# Substitutions in a minibinder against Btr

The target was the HTH-type transcriptional activator Btr, from Gammaproteobacteria.

Target sequence: MMLSLLQRHAAVPIAGKPGKEHRAVTLAKELLQAHLAAPPSLEELAAAVNLSPFHFARVFRRATGMPPHTWLMQQRIARARALLQGGCLPLEVATQLGFADQSHLSRQFKQVYGVGPGAYRSARQLPGS

Starting minibinder sequence: MTKREFAEAWLAYIDEALEAGELEEARARAADLYPWLPDGDPVKRFFKDEFERRYRAAKRRFA

Predicted complex (target, then binder):
């Protein structure tokens, strides 16, 4: 009786659900990062982590502070910056990362970095930039 | 489940927040799904229009 009460109090706040939810978010991030150009759908991500789509989206937002697709877009834009710094052309970047077209990349990139990908790439390629 | 049926189920999920007056949570629930919907599919416009209508009605009721 006494051990049962202590186990009950100890078990309620700590053990089962946070560990599963943490692993679900970790796997979802890995899947999104591995497939930036052609990511799984929301339903496929949820199924892969054994959660309903509603539950998955809520858990992901709670853990990361943002919706899954917003997080995916941030990963694409961070990768785009690295590719441009390495000399890739904006069209190549858009294709490699699954943007609909170069205009789509330009809008999303400019929203984050204040300049278009072409301007960003040219500035990084100039001496003294 | 069809894409339309899935979007309708998601709208019902959003309504739970709207009926509680949780306007910020309702917007977050919409944002969880909306970008995944294909741009060329009529379901995306259906979802956007239905969310905006329900959100405006709730905003008048609670704000």
């Amino acid at each position: 009786m006494m051990l049962s009460l202590l186990q009950r109090h100890a078990a309620v706040p700590i053990a089962g659900k946070p560990g599963k939810e943490h692993r679900a978010v970790t796997l979802a991030k890995e899947l999104l990062q591995a497939h930036l150009a052609a990511p799984p759908s929301l339903e496929e991500l949820a199924a892969a982590v054994n959660l309903s789509p509603f539950h998955f989206a809520r858990v992901f937002r709670r853990a990361t502070g943002m919706p899954p697709h917003t997080w995916l877009m941030q990963q694409r834009i961070a990768r785009a910056r690295a590719l441009l710094q390495g000399g890739c052309l904006p069209l190549e970047v858009a294709t490699q990362l699954g943007f609909a077209d170069q205009s789509h990349l330009s809008r999303q990139f400019k929203q984050v970095y204040g300049v278009g990908p072409g301007a960003y790439r040219s500035a990084r390629q100039l001496p003294g930039s | 489940m069809t894409k339309r049926e899935f979007a309708e189920a998601w709208l019902a999920y959003i309504d739970e927040a709207l009926e509680a007056g949780e306007l910020e949570e309702a917007r977050a629930r919409a944002a969880d799904l909306y970008p995944w919907l294909p741009d060329g599919d009529p379901v995306k416009r259906f979802f956007k229009d239905e969310f905006e209508r329900r959100y405006r009605a709730a905003k008048r009721r609670f704000a």

All structures and binding outcomes here were computational predictions, and none was measured.

## Trial 1: F6W

F6W, in the binder's first helix, ranked lower than the starting design, which remained the incumbent. Phe6 lay against target Glu43 and Pro53, and tryptophan kept the same partners. The larger ring gained nothing and may have been harder to accommodate.

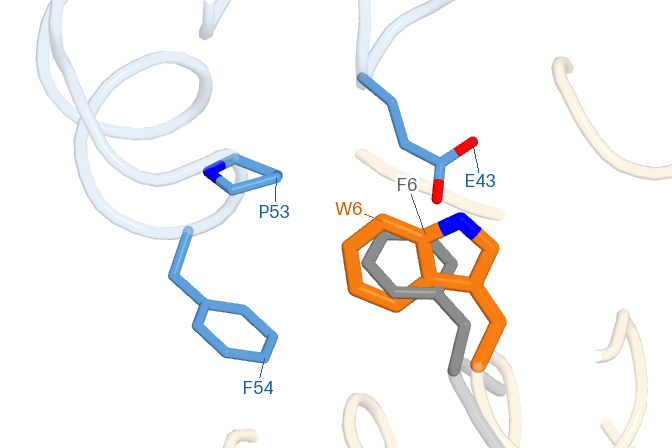
F6W beside target Glu43, Pro53 and Phe54, with the old side chain in gray, the new one in orange and target residues in blue. Here and below, any dashes link polar atoms that lie close in one sampled model; some don't hold up in repeat predictions, and the text doesn't count them.

## Trial 2: F6P

F6P was predicted to destabilize the complex severely. Where phenylalanine had rested on target Glu43 and Pro53, the proline variant could not be placed reliably at all. Proline lacks a backbone amide hydrogen and probably disturbed the first helix.

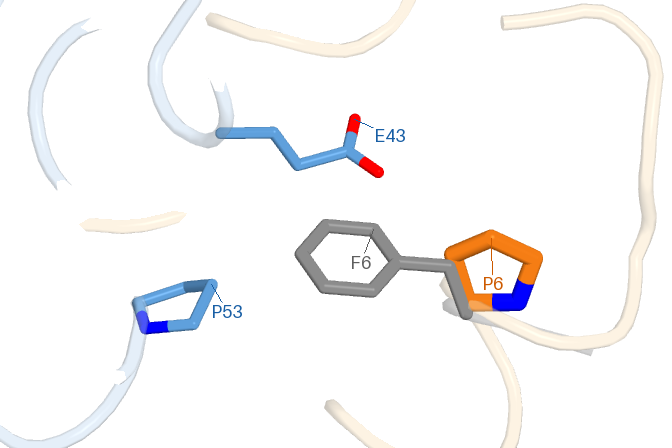
F6P overlaid on the earlier design's pose, with target Glu43 and Pro53.

## Trial 3: E25Q

With E25Q, in the second helix, predicted binding was far weaker. Binder Glu25 had formed a salt bridge with target Arg61, and the variant had no dependable binding mode. Glutamine is nearly the same size as glutamate, so the lost charge was the likely cause.

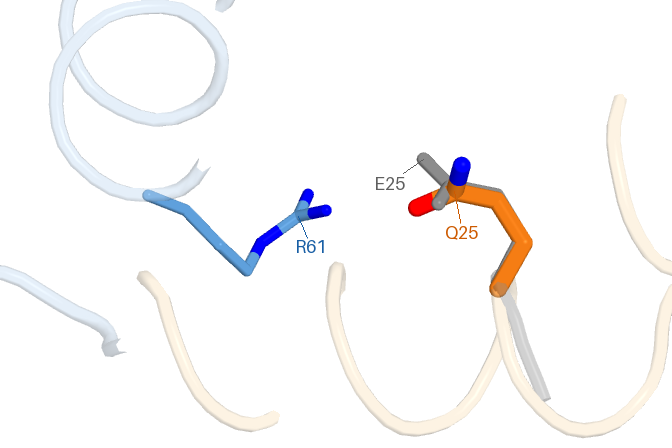
E25Q overlaid on the earlier design's pose, with target Arg61.

## Trial 4: F6N and W36F

Together, F6N and W36F ranked far lower. Binder Trp36, in the second helix, had covered target Ser41, Leu42, Leu45, Pro68 and His69, while binder Phe6 met target Glu43 and Pro53. The variant's position on the target was uncertain. A smaller ring at 36 and a short polar group at 6 could each have cost hydrophobic packing, but the trial did not separate them.

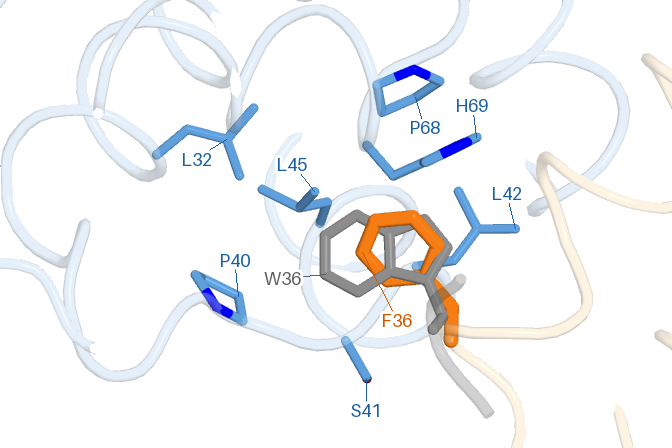
W36F among target residues including Leu42, Leu45, Pro68 and His69.

## Trial 5: F62H

The predicted effect of F62H was positive, and this variant became the incumbent. Position 62 sat in the binder's third helix, where neither phenylalanine nor histidine touched the target consistently. The contacts at this position therefore did not explain the gain.

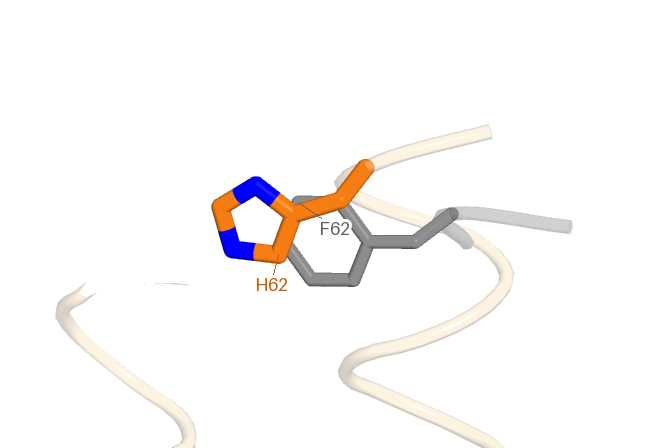
F62H, with no target residue near enough to be drawn.

## Trial 6: W10F

W10F was expected to reduce affinity sharply relative to the new incumbent. Trp10, in the binder's first helix, had spanned target Leu42, Pro53, Phe54 and Ala57, and with phenylalanine no convincing complex emerged. Aromatic character alone was apparently insufficient, perhaps because this hydrophobic patch needed the full breadth of the indole.

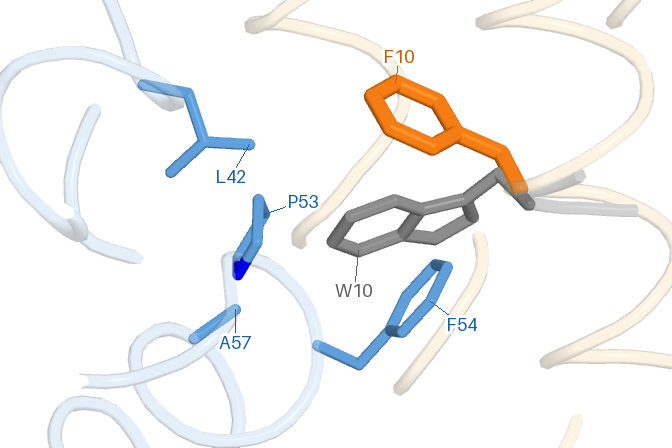
W10F overlaid on the earlier design's pose, with target Leu42, Pro53, Phe54 and Ala57.

## Trial 7: A28G

A28G ranked below the incumbent. The methyl group of binder Ala28, in the second helix, had rested against target Arg61, which glycine only grazed. Both the loss of that packing and glycine's poor helix propensity could have contributed.

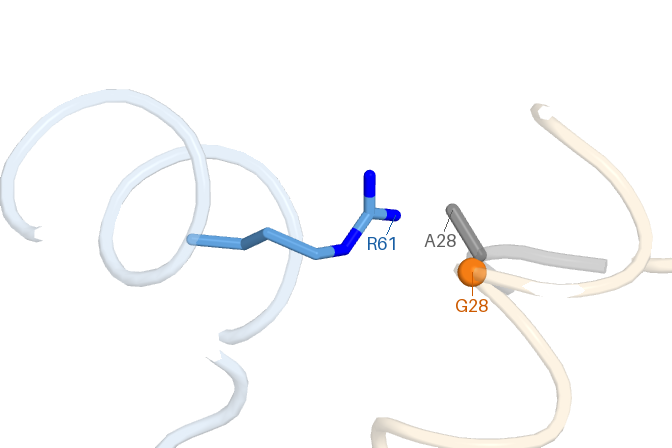
A28G next to target Arg61.

## Trial 8: A31E and W36E

The pair A31E and W36E had a strongly negative predicted effect. Binder Ala31 had only brushed target Pro67, whereas binder Trp36 had covered the patch around target Leu42, Leu45 and Pro68. The variant could not be positioned with confidence. A carboxylate would suit that largely nonpolar surface poorly, although A31E may have shared the blame.

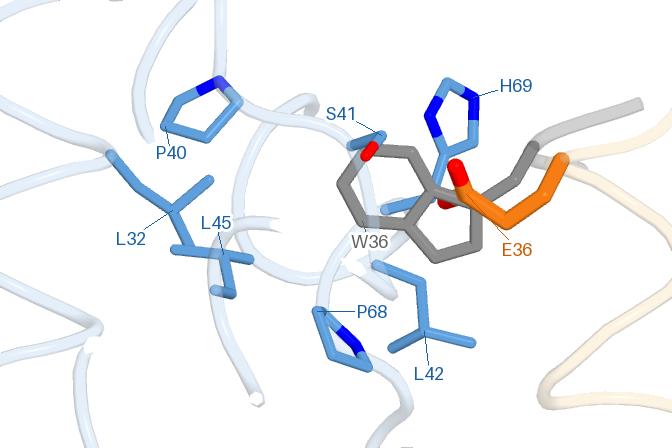
W36E among target residues including Leu42, Leu45, Pro68 and His69.

## Trial 9: F6L and Y13E

Predicted binding was stronger with F6L and Y13E, and both were carried forward alongside F62H. Binder Leu6 preserved the packing against target Glu43 and Pro53, so those contacts did not require a ring. Farther along the first helix, the incumbent's Tyr13 had leaned on target Phe54 and hydrogen-bonded to its backbone and to target Arg58. Glu13 kept the packing but gave up the hydrogen bonds.

Elsewhere, binder Lys3 gained a salt bridge to target Glu43, and binder Arg29 came to rest on target Phe54. The interface may have settled a little differently, and a negative charge may have suited the arginine-rich target surface nearby. Neither substitution was tried alone, so the credit belonged to the pair.

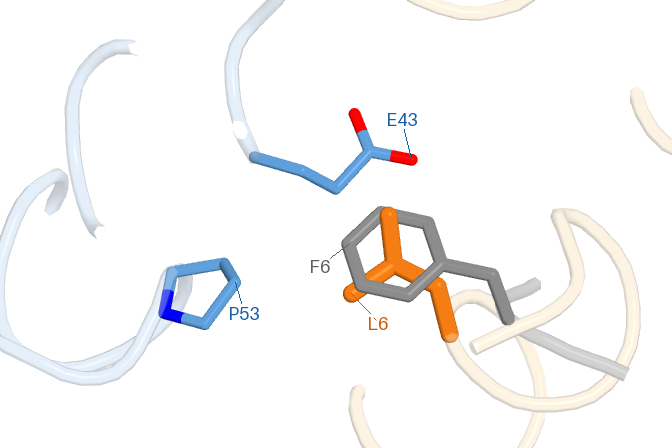
F6L beside target Glu43 and Pro53.

## Trial 10: E13L

E13L ranked far below the updated incumbent. Binder Glu13 had lain against target Phe54, but the leucine variant found no well-defined pose, even though leucine might seem a natural partner for phenylalanine. Tyrosine and glutamate both end in polar groups, which suggested that this site favored some polarity along with its packing.

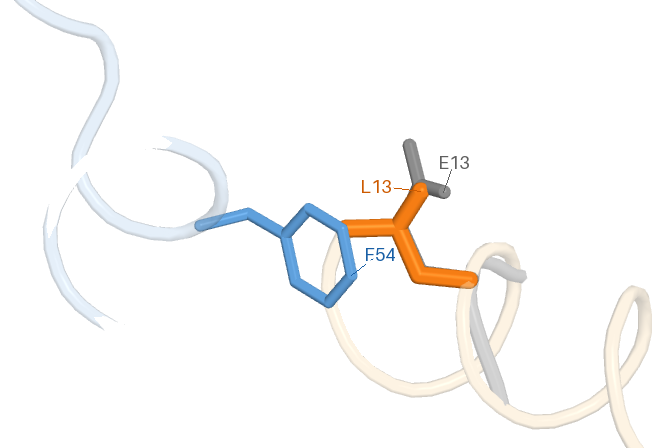
E13L overlaid on the earlier design's pose, with target Phe54.

## Trial 11: D32N

D32N, in the second helix, was predicted to destabilize the complex greatly. Binder Asp32 had packed against target Ala57 and Arg61 and formed a salt bridge with the latter. With asparagine, the binding arrangement became uncertain. As with E25Q, an amide of similar shape could not stand in for the acid, which again pointed to charge.

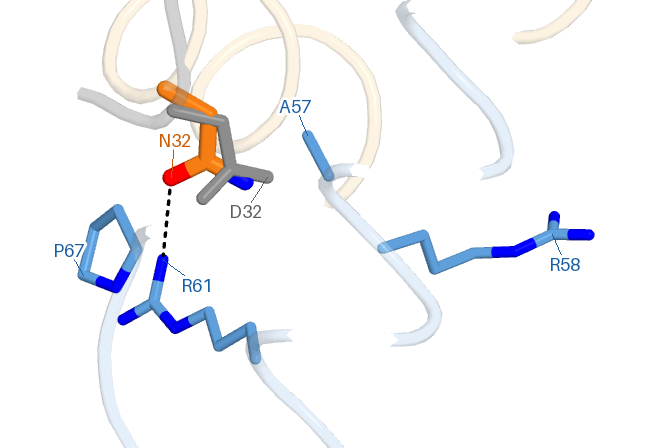
D32N with target Ala57, Arg58, Arg61 and Pro67.

## Trial 12: E25L

E25L left predicted binding much weaker. Leucine could not reproduce the salt bridge from binder Glu25 to target Arg61, and the variant lacked a trustworthy pose. A polar and a hydrophobic replacement had now both fared badly, strengthening the inference that position 25 needed its carboxylate.

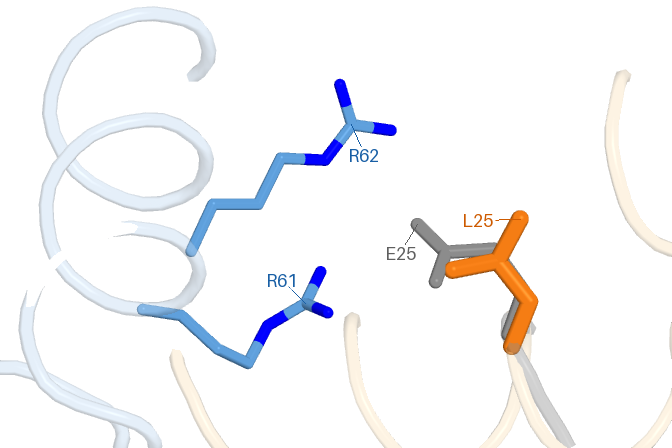
E25L overlaid on the earlier design's pose, with target Arg61 and Arg62.

## Trial 13: P35G

The predicted effect of P35G was large and negative. Pro35, in the binder's second helix, had sat against target His69, while the glycine variant had no reliable placement. Glycine removed the ring and may also have loosened the backbone that presented the neighboring binder Trp36.

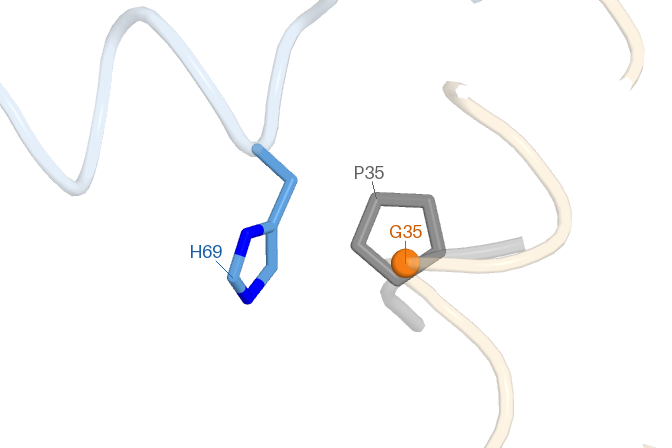
P35G overlaid on the earlier design's pose, with target His69.

## Trial 14: R29Q

R29Q was expected to enhance affinity and was added to the incumbent. Arg29, in the binder's second helix, had packed against target Phe54 but held its positive charge close to target Arg58 and Arg61. Glutamine kept the packing without the charge, and binder Glu25 gained a salt bridge to target Arg62. Relief of electrostatic repulsion was a plausible explanation, perhaps helped by the new ion pair.

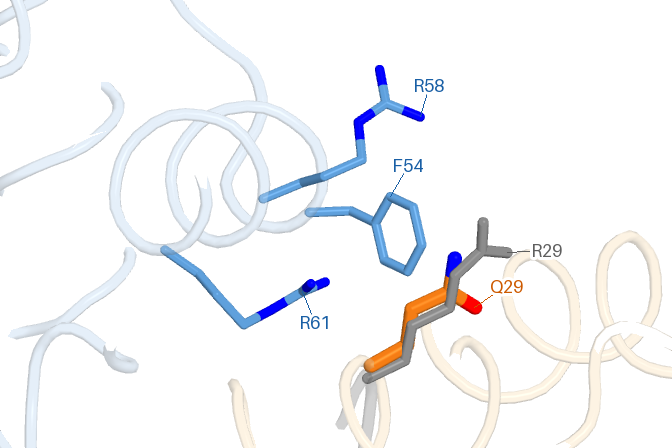
R29Q with target Phe54, Arg58 and Arg61.

## Trial 15: A28G and Y34V

Combining A28G with Y34V gave a design that ranked far lower. Binder Gly28 again lost most of alanine's contact with target Arg61, while neither tyrosine nor valine at binder position 34 engaged the target steadily. The drop exceeded that of A28G alone, possibly because β-branched valine further weakened the second helix. The incumbent had changed in between, however, so the comparison was imperfect.

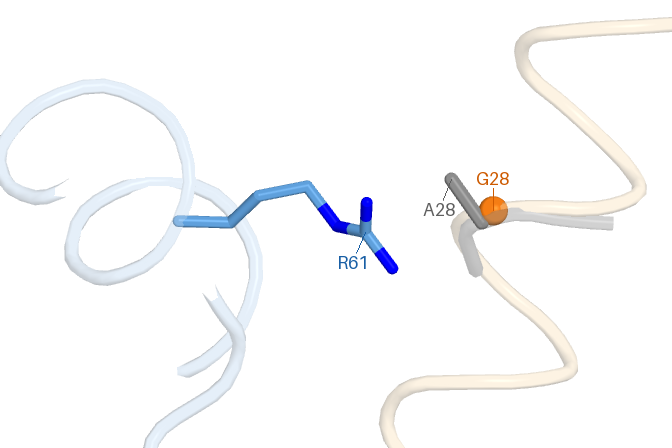
A28G beside target Arg61.

## Trial 16: A63Q

A63Q left predicted binding essentially unchanged, and the incumbent was retained. Neither alanine nor glutamine made a lasting target contact from the binder's C-terminal loop position, consistent with the neutral outcome.

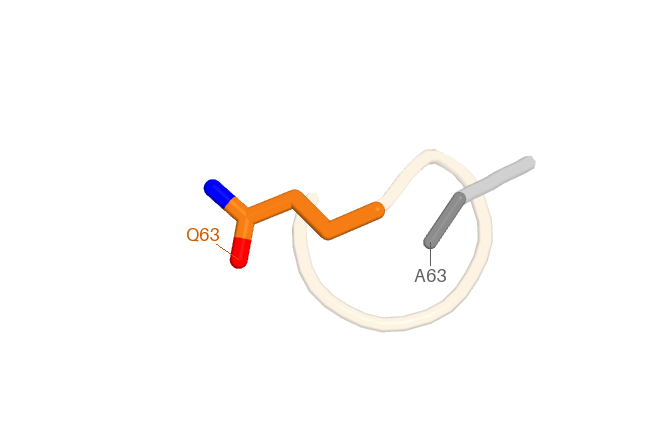
A63Q, with no target residue close enough to be shown.

## The final design

The best design carried F6L, Y13E, R29Q and F62H. It ranked far higher than the start, and its interface was predicted with confidence.

Final sequence: MTKRELAEAWLAEIDEALEAGELEEARAQAADLYPWLPDGDPVKRFFKDEFERRYRAAKRRHA

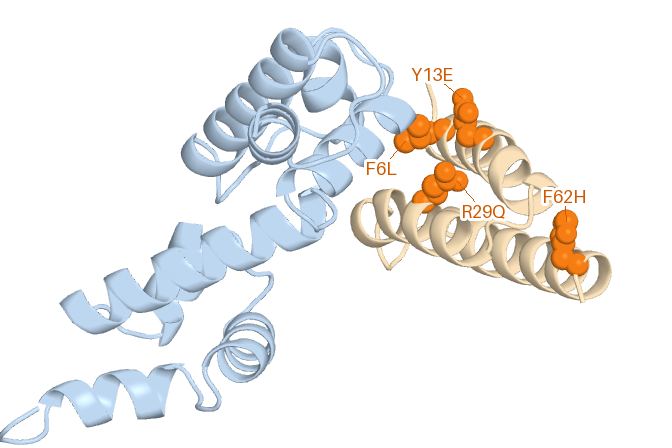
The whole final complex, with the target in pale blue, the binder in pale orange and the side chains that differ from the start as orange spheres.

## What Btr wanted from a binder

The predictions favored large hydrophobic anchors: binder Trp10 on target Leu42, Pro53, Phe54 and Ala57, and binder Trp36 on the patch around target Leu42, Leu45 and Pro68. The case for Trp36 was less direct, since it was only replaced in paired substitutions. Supporting these, binder Pro35 lay against target His69, and leucine or phenylalanine at binder position 6 covered target Glu43 and Pro53.

Facing the target's basic stretch of Arg58, Arg61 and Arg62, the predictions favored acids at binder positions 25 and 32, alanine over glycine at 28, and neutral glutamine over arginine at 29. Binder position 13 appeared to need a side chain that could pack against target Phe54 while ending in a polar group. Binder Lys3 added a salt bridge to target Glu43, though its importance was not tested.

The predictions argued against shrinking the tryptophans, neutralizing the interface acids, or placing positive charge near the target's arginines. They also disfavored proline or tryptophan at binder position 6, leucine at 13, and glycine at 28 or 35.